# Interface edits to a minibinder against glycine cleavage system H protein

The starting design was an 82-residue minibinder that rested its first two helices against strands and loops of glycine cleavage system H protein. All structures and effects on binding described here were computed rather than measured, and are plausible estimates at best.

Target sequence: MNIPEDLRYTKDHEWVKLLDDGSTALAGITDFAQSELGDIVFVELKAPGTKLKAHEVFGTVEAVKTVADLFAPIAGELVGINEALDAAEVVNTDPYGEGWLVKIKVDDAKAVEELLDAASYRQLIGA

Starting design: SEFEQFDEENDTVEQIYGMILRAMYLAVRIYMRNKGDPEIRRQFEEAVRILRQIREVEPGSPAFRRLARELFDVAIWFLQFQ

The predicted pose of the binder on its target:
């Protein structure tokens, strides 16, 4: 089970990485989440320009055997989606890299620091 | 195509799940490349509806197998756009 030390995590099994500009974050689902969902067939996301409150549903992940809602890990504006997601299998094979889902222009970068670190997330999933 | 060769009675549940995955990948790929086409959208929505019904029945049951057949018929329709 891969849990990178340089990311932040949510109880909804999403990861967050604040980019070098200090105000844009990448987000996706964790290796744990993709393993629990199984083979992912498509991802449905709200459009760039959407304003998100923390924990607001911004999309769904449809797998062969199940479906999961995606919850905004942090408040902000959705400013980008991953164009590679028409090949949704990248979310299974590289959830922290090529399988990223959205870019969020965060309302408050300090809120990222309040998310779970890798050790706390590992404890949450029992890893 | 594998969808035309589907053996509703004898293919294993795991083989059927693999075919479901590949049917949905085909449908998604064609739909994403043709979002302005209402007939393609309608067929994609049908594929998604069938997938959701498959999740509601017992894997391997007659209903599961019949729904898989229905999904694969939609996938066969999508093959014309490759």
């Amino acid at each position: 089970m891969n849990i990178p030390e340089d990311l932040r995590y949510t109880k909804d099994h999403e990861w967050v990485k604040l980019l070098d500009d200090g105000s844009t974050a990448l987000a996706g689902i964790t290796d744990f989440a993709q393993s629990e969902l199984g083979d992912i067939v498509f991802v449905e996301l709200k459009a760039p320009g959407t304003k998100l409150k923390a924990h607001e549903v911004f999309g769904t992940v449809e797998a062969v055997k199940t479906v999961a809602d995606l919850f905004a890990p942090i408040a902000g504006e959705l400013v980008g989606i991953n164009e590679a997601l028409d090949a949704a299998e990248v979310v299974n094979t590289d959830p922290y890299g090529e399988g990223w889902l959205v870019k969020i222009k965060v309302d408050d970068a300090k809120a990222v620091e309040e998310l779970l670190d890798a050790a706390s997330y590992r404890q949450l999933i029992g890893a | 195509s594998e969808f035309e060769q589907f053996d509703e009675e004898n293919d294993t549940v795991e083989q059927i799940y693999g075919m479901i995955l590949r049917a949905m990948y085909l449908a998604v790929r064609i739909y994403m490349r043709n979002k302005g086409d209402p007939e393609i959208r309608r067929q994609f929505e049908e594929a998604v509806r069938i997938l959701r019904q498959i999740r509601e029945v017992e894997p391997g049951s007659p209903a599961f197998r019949r729904l898989a057949r229905e999904l694969f018929d939609v996938a066969i329709w999508f093959l014309q756009f490759q």

On binder helix 1, Y17, I20 and L21 surrounded target loop residue V64, with Y17 also reaching target K65 and L21 target D39. M24 and Y25 lay against target V41, and Y25 hydrogen-bonded to the backbone of target I40. V28 met target F42, and M32 met target D86.

On helix 2, V48 touched target F42 and L51 touched target V64, while R52 and R55 formed salt bridges with target E62. R55 also hydrogen-bonded to the backbone of target A63 and lay along target K65 and T66. Below, residues belong to the binder unless assigned to the target.

## M24→Y

Introduced into this binder, M24→Y was a large predicted setback for binding. The methionine had rested on target V41, and with tyrosine the candidate could not be placed reliably. A rigid ring may have fitted poorly where a flexible chain could adapt to the strand.

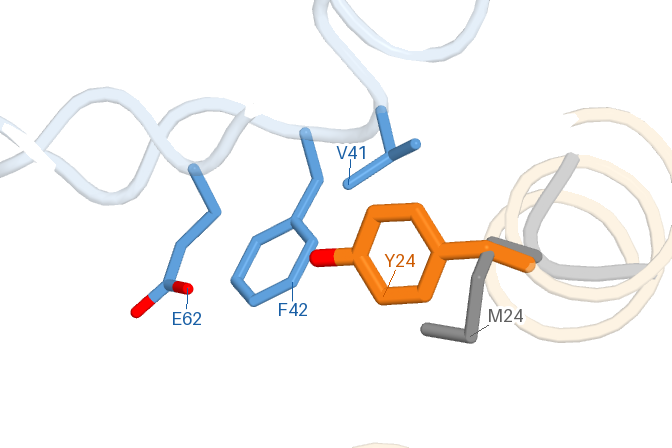
M24→Y overlaid on the earlier pose, with the old side chain gray, the new one orange, and target V41, F42 and E62 blue. Here and below, any dashes link polar atoms that lie close in one sampled model; only those that persist from model to model count as bonds in the text.

## R55→L

Predicted binding with R55→L worsened sharply. Leucine could supply neither arginine's salt bridge to target E62 nor its hydrogen bond to target A63, which may explain why no convincing complex emerged.

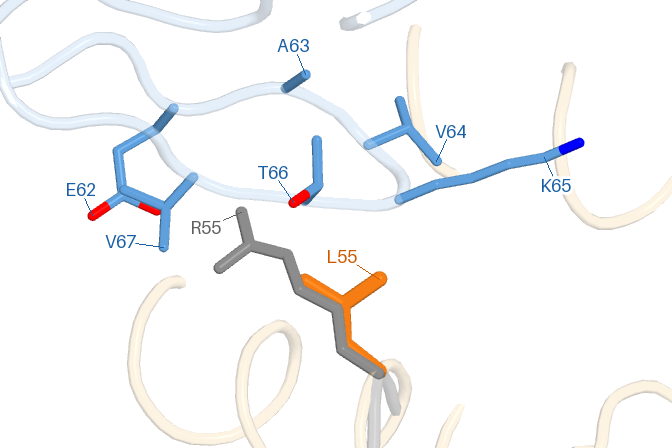
R55→L overlaid on the earlier pose, beside target residues E62 through V67.

## L51→Q

The L51→Q candidate was modelled as a much looser binder than the running best. Leucine had made a nonpolar contact with target V64, whereas glutamine left the binder's position uncertain. Burying a polar amide there was probably costly.

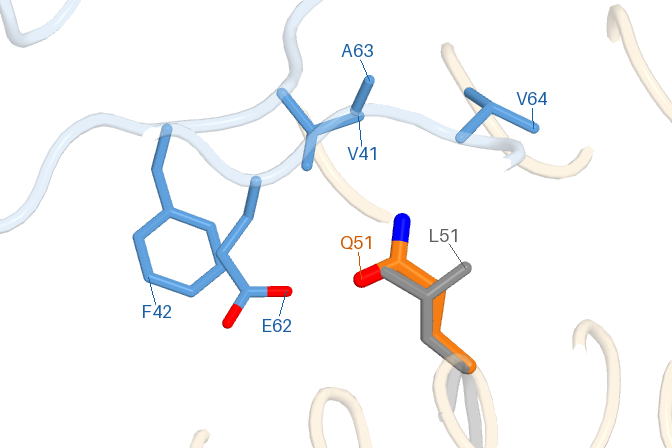
L51→Q overlaid on the earlier pose, near target V41, E62 and V64.

## M24→R

According to the prediction, M24→R likely diminished binding greatly. No dependable arrangement replaced the one in which methionine covered target V41. Arginine is flexible too, but its bulk and charge presumably did not suit this hydrophobic patch.

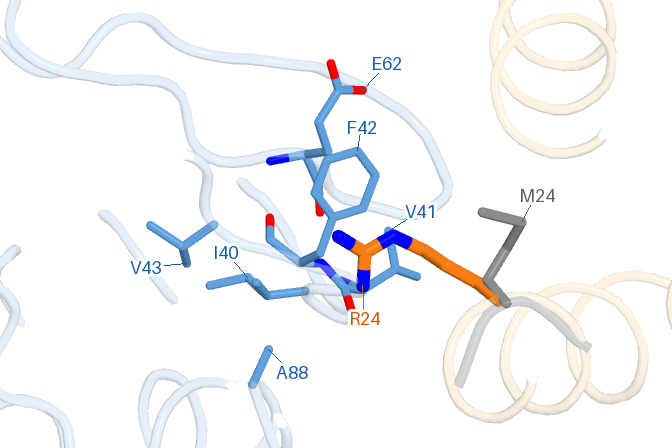
M24→R overlaid on the earlier pose, near target V41, F42 and E62.

## L51→V

Of the running best and the L51→V candidate, the better predicted binder was the running best, by far. Valine kept the position nonpolar, yet the complex became ill-defined. The shorter side chain may have failed to reach target V64, and its β-branching is also less favorable in a helix.

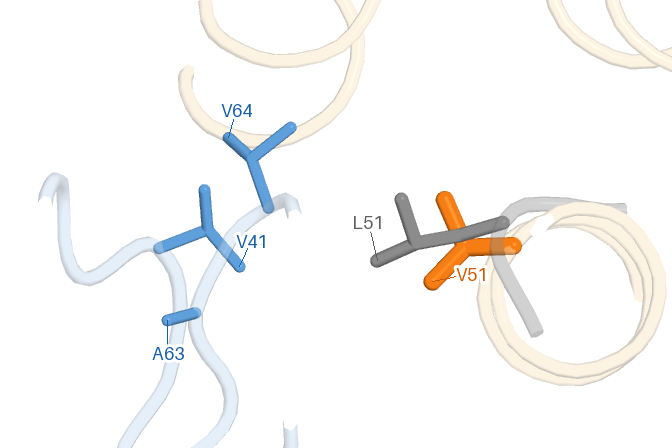
L51→V with target V41, A63 and V64.

## R55→N

R55→N left the binder's predicted hold looser than that of the running best. Asparagine hydrogen-bonded to the backbone of target V64 and still touched target K65, but the links to target E62, A63 and T66 disappeared, and V48 parted from target F42. A neutral polar group apparently replaced only part of what arginine offered.

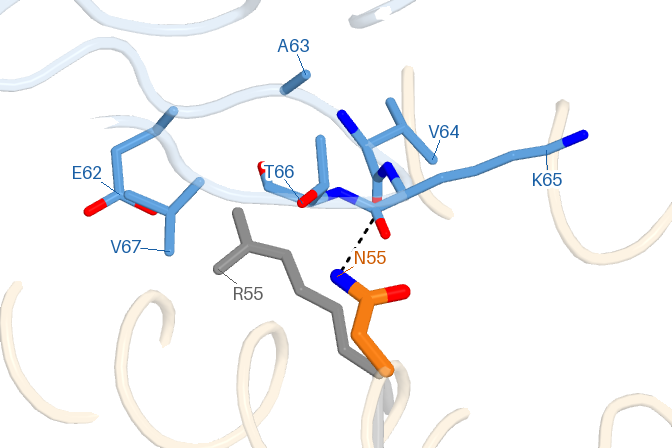
R55→N beside target residues E62 through V67.

## F44→G + L51→V

Introduced together, F44→G + L51→V were a major setback for computed binding. On helix 2, F44 had only grazed target F42 while L51 met target V64, and the candidate found no reliable placement. L51→V had been very damaging alone, so the effect of the glycine could not be judged.

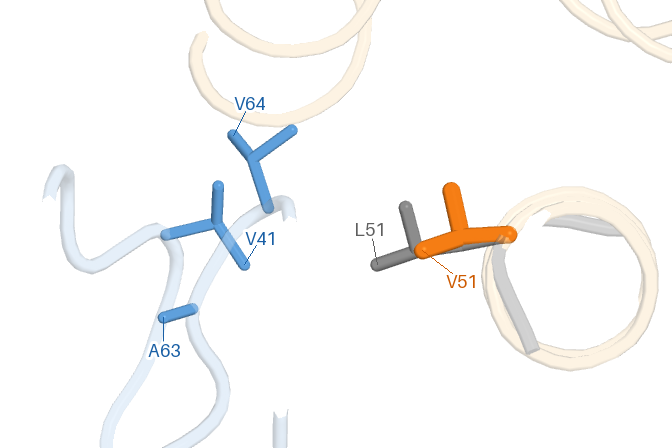
The L51→V edit of this pair, with target V41, A63 and V64.

## Y17→E + L21→H

Modelled binding with Y17→E + L21→H worsened greatly. Both original residues had flanked target V64, and their replacements gave no trustworthy complex. More polar side chains probably sheltered the valine less well, though neither edit was tested alone.

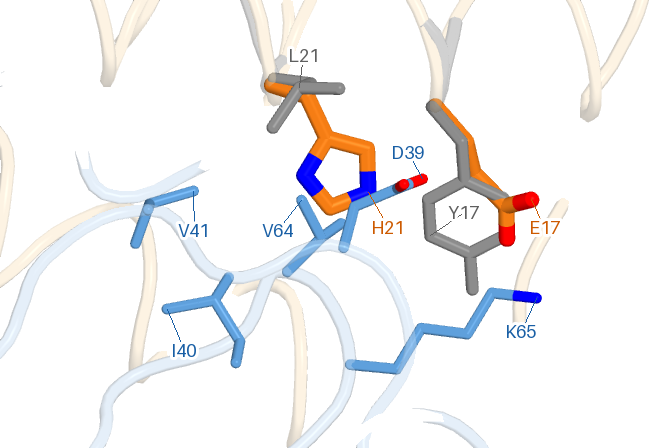
Y17→E + L21→H overlaid on the earlier pose, near target D39, V64 and K65.

## R55→K

The R55→K candidate was predicted to be a tighter binder than the running best. Lysine kept the salt bridge to target E62, the hydrogen bond to target A63 and the contacts with target K65 and T66, and added a hydrogen bond to the backbone of target T66. L51 and R52 also settled against target E62. The compact ammonium group may have fitted between the acid and the loop backbone better than arginine's broad guanidinium. This candidate became the running best.

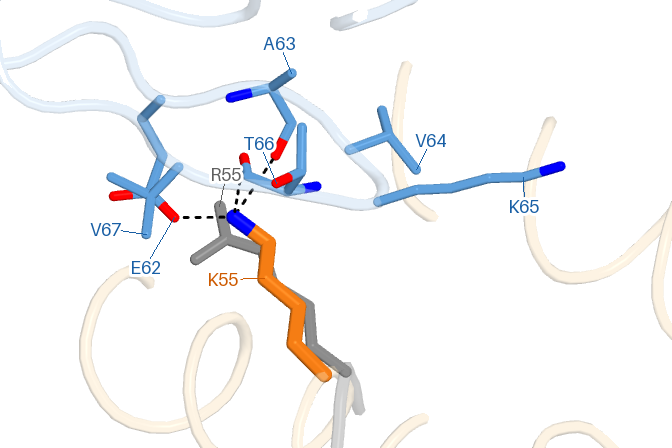
R55→K beside target residues E62 through V67.

## L51→F

By the prediction, L51→F likely diminished binding. Leucine had lain against target E62 in the running best, whereas phenylalanine met target V41, F42 and V64. Y25 regained its starting hydrogen bond to target I40, but F44 lost a contact it had acquired with target F42. The ring may have crowded its neighbors, although the contacts alone did not explain the decline.

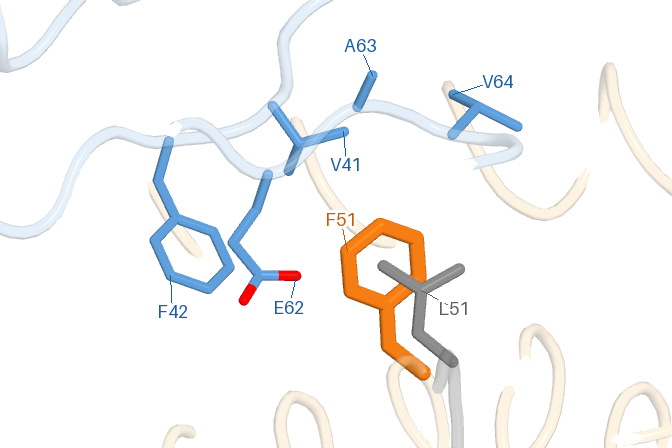
L51→F with target V41, F42, E62 and V64.

## Y17→R + L21→K

Between the running best and the Y17→R + L21→K candidate, the prediction strongly favored the running best. Tyrosine and leucine had covered target V64, and with charged replacements the binder's position was unresolved. Any attraction to target D39 was perhaps outweighed by placing positive charges beside target V64 and K65.

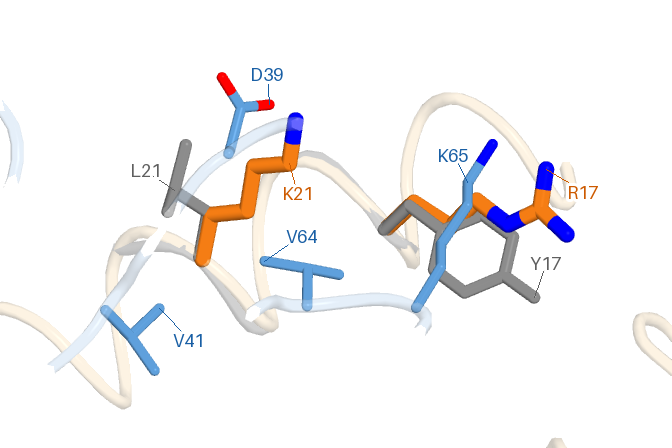
Y17→R + L21→K overlaid on the earlier pose, near target D39, V64 and K65.

## L21→A + Y25→Q

L21→A + Y25→Q loosened the modelled hold on the target. Alanine only skimmed target D39, V41 and V64, where leucine had sat firmly against target D39 and V64. Position 25 made marginal contact before and after. Lost packing at position 21 was a plausible cause, but the edits were not separated.

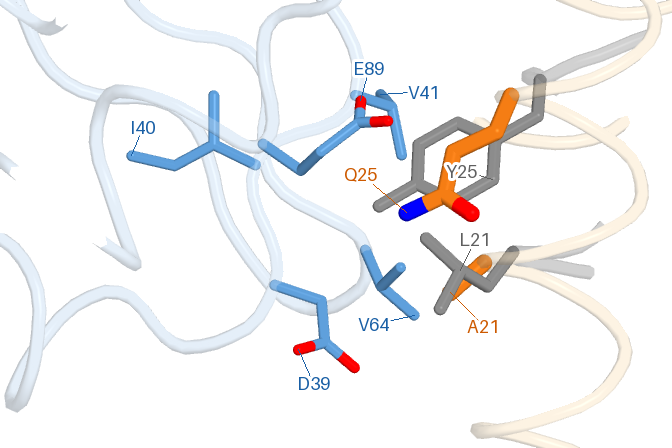
L21→A + Y25→Q with target D39, V41, V64 and E89.

## Y17→W + L21→N

In this binder, Y17→W + L21→N was a severe predicted setback. The original residues had spanned target D39, V64 and K65, whereas the candidate had no credible docked position. The larger ring, the polar asparagine or both may have spoiled the fit around the valine.

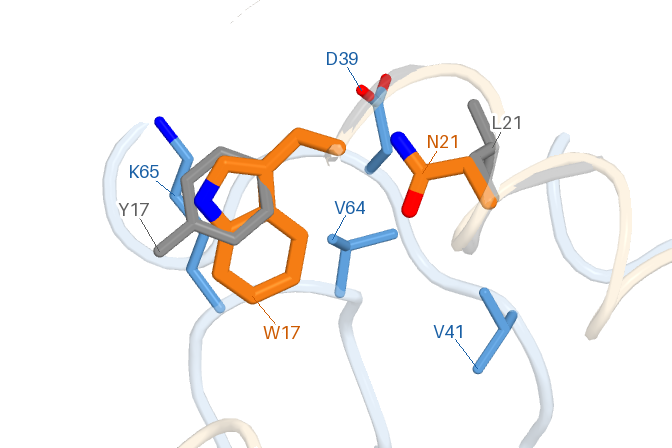
Y17→W + L21→N overlaid on the earlier pose, near target D39, V64 and K65.

## E14→V + L51→H

Computed binding with E14→V + L51→H fell steeply. E14, on helix 1, had brushed target K65, and L51 had rested on target E62, but the new contacts could not be assigned reliably. A poor fit of histidine would agree with the other replacements of L51, although E14→V may have contributed.

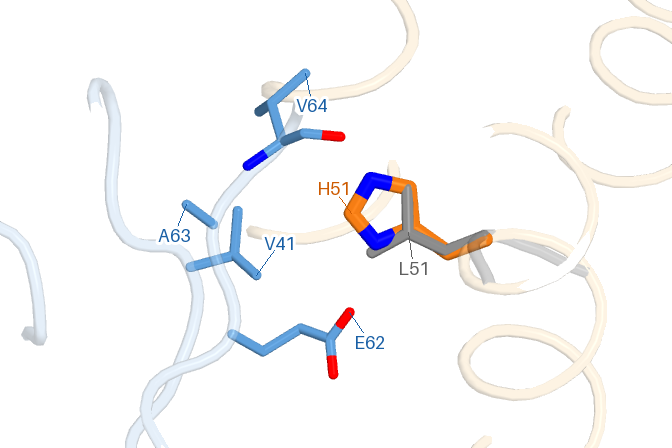
The L51→H edit overlaid on the earlier pose, near target V41, E62 and V64.

## Y17→I + K55→D

The Y17→I + K55→D candidate was expected to bind far more loosely than the running best. It yielded no well-defined complex. Aspartate put a negative charge where lysine had paired with target E62, probably causing repulsion, while isoleucine removed the ring that had covered target V64 and K65. Either edit could have mattered.

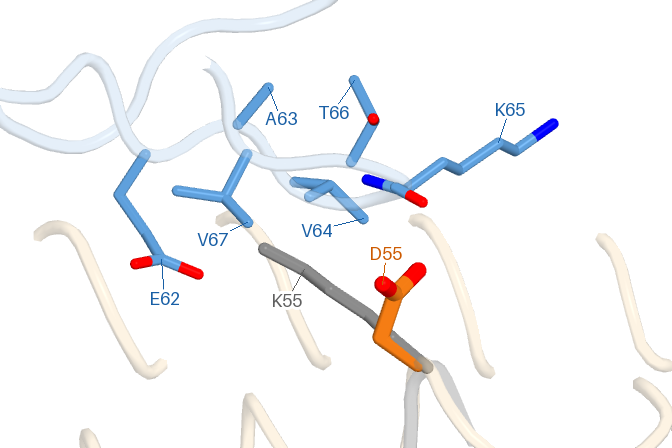
The K55→D edit overlaid on the earlier pose, beside target residues E62 through V67.

## Y25→Q + M32→R

As modelled, Y25→Q + M32→R likely enhanced binding greatly. Arginine kept methionine's contact with D86, on a target helix, and added a salt bridge to it. Glutamine only brushed target E89, where tyrosine had lightly touched target I40, V41 and E89. The new charge pair was the most visible explanation, but neither edit was isolated. Both were carried forward, alongside K55, in the new running best.

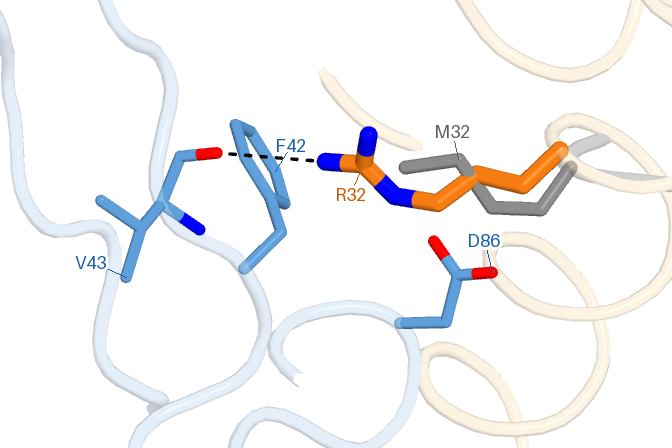
The M32→R edit of this pair, with target F42, V43 and D86.

## Y17→K + R52→G

Of the running best and the Y17→K + R52→G candidate, the former was much the better predicted binder. The candidate's placement was uncertain. Lysine replaced the ring beside target V64 and K65 with a positive charge, and glycine removed a salt bridge to target E62 while possibly destabilizing helix 2.

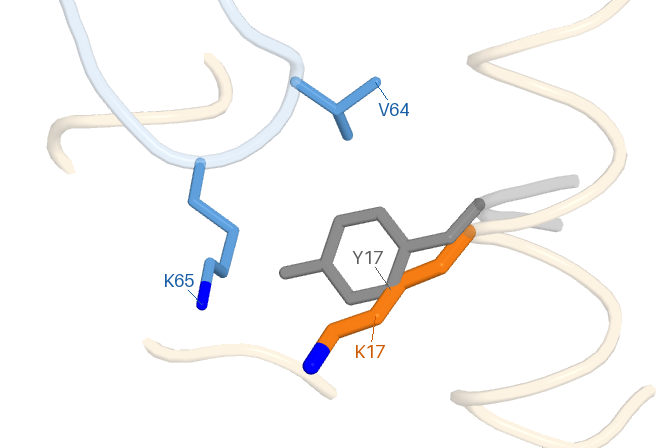
The Y17→K edit of this pair, with target V64 and K65.

## Y17→V + L21→V

Y17→V + L21→V left the predicted hold far looser than that of the running best. Position 17 kept target V64 but traded target K65 for D39, and position 21 moved from target D39 and V64 to V41. M24 gained contact with target F42, K55 with target V64, and Q25 hydrogen-bonded to target E89. However, R32 and R52 lost their close packing against target D86 and E62, respectively, and K55 lost its hydrogen bond to target T66. The shorter side chains apparently let the whole interface shift.

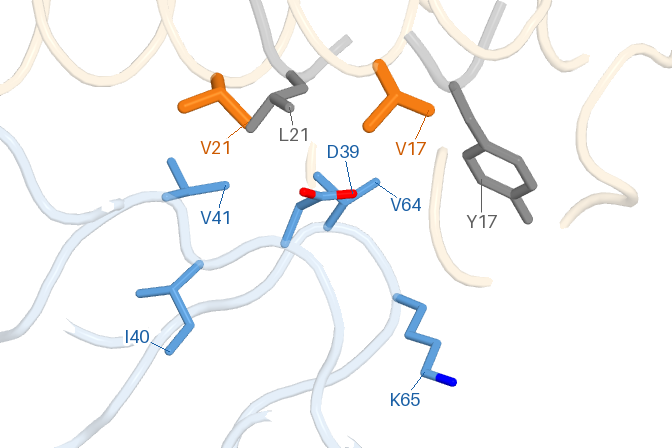
Y17→V + L21→V with target D39, V41, V64 and K65.

## Y25→Q + M32→R + R55→K

The best design overall carried Y25→Q + M32→R + R55→K. It was predicted to bind far better than the starting design, with a confidently modelled interface.

Final design: SEFEQFDEENDTVEQIYGMILRAMQLAVRIYRRNKGDPEIRRQFEEAVRILRQIKEVEPGSPAFRRLARELFDVAIWFLQFQ

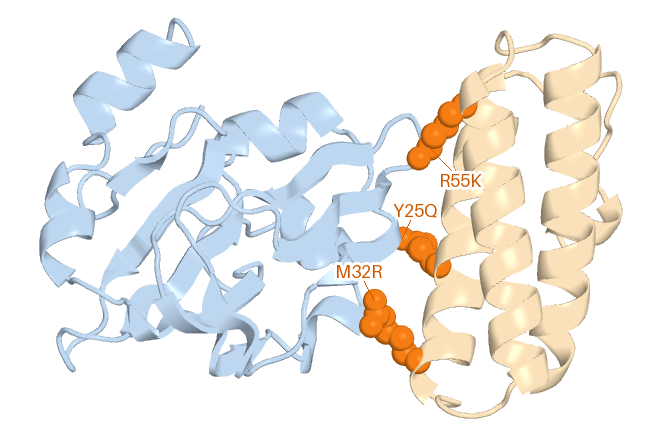
The final complex, with the target pale blue, the binder pale orange, and the side chains from Y25→Q + M32→R + R55→K as orange spheres.

For this target, the predictions favored a closely fitted hydrophobic center bordered by positive charges. Y17, I20 and L21 enclosed target V64, M24 covered target V41, and V28, F44 and V48 gathered around target F42. Position 51 appeared to need a nonpolar side chain of leucine's size. At the border, lysine was preferred at position 55, where it engaged both target E62 and the neighboring backbone. R52 and R32 paired with target E62 and D86, although those positions were edited only in combination with others. Position 25 made little contact and accommodated glutamine.

The predictions disfavored tyrosine or arginine at position 24, smaller, larger or polar side chains at 51, and loss of the positive charge at 55. Every paired edit that replaced Y17 or L21 also fared worse, which argued for keeping tyrosine and leucine around target V64.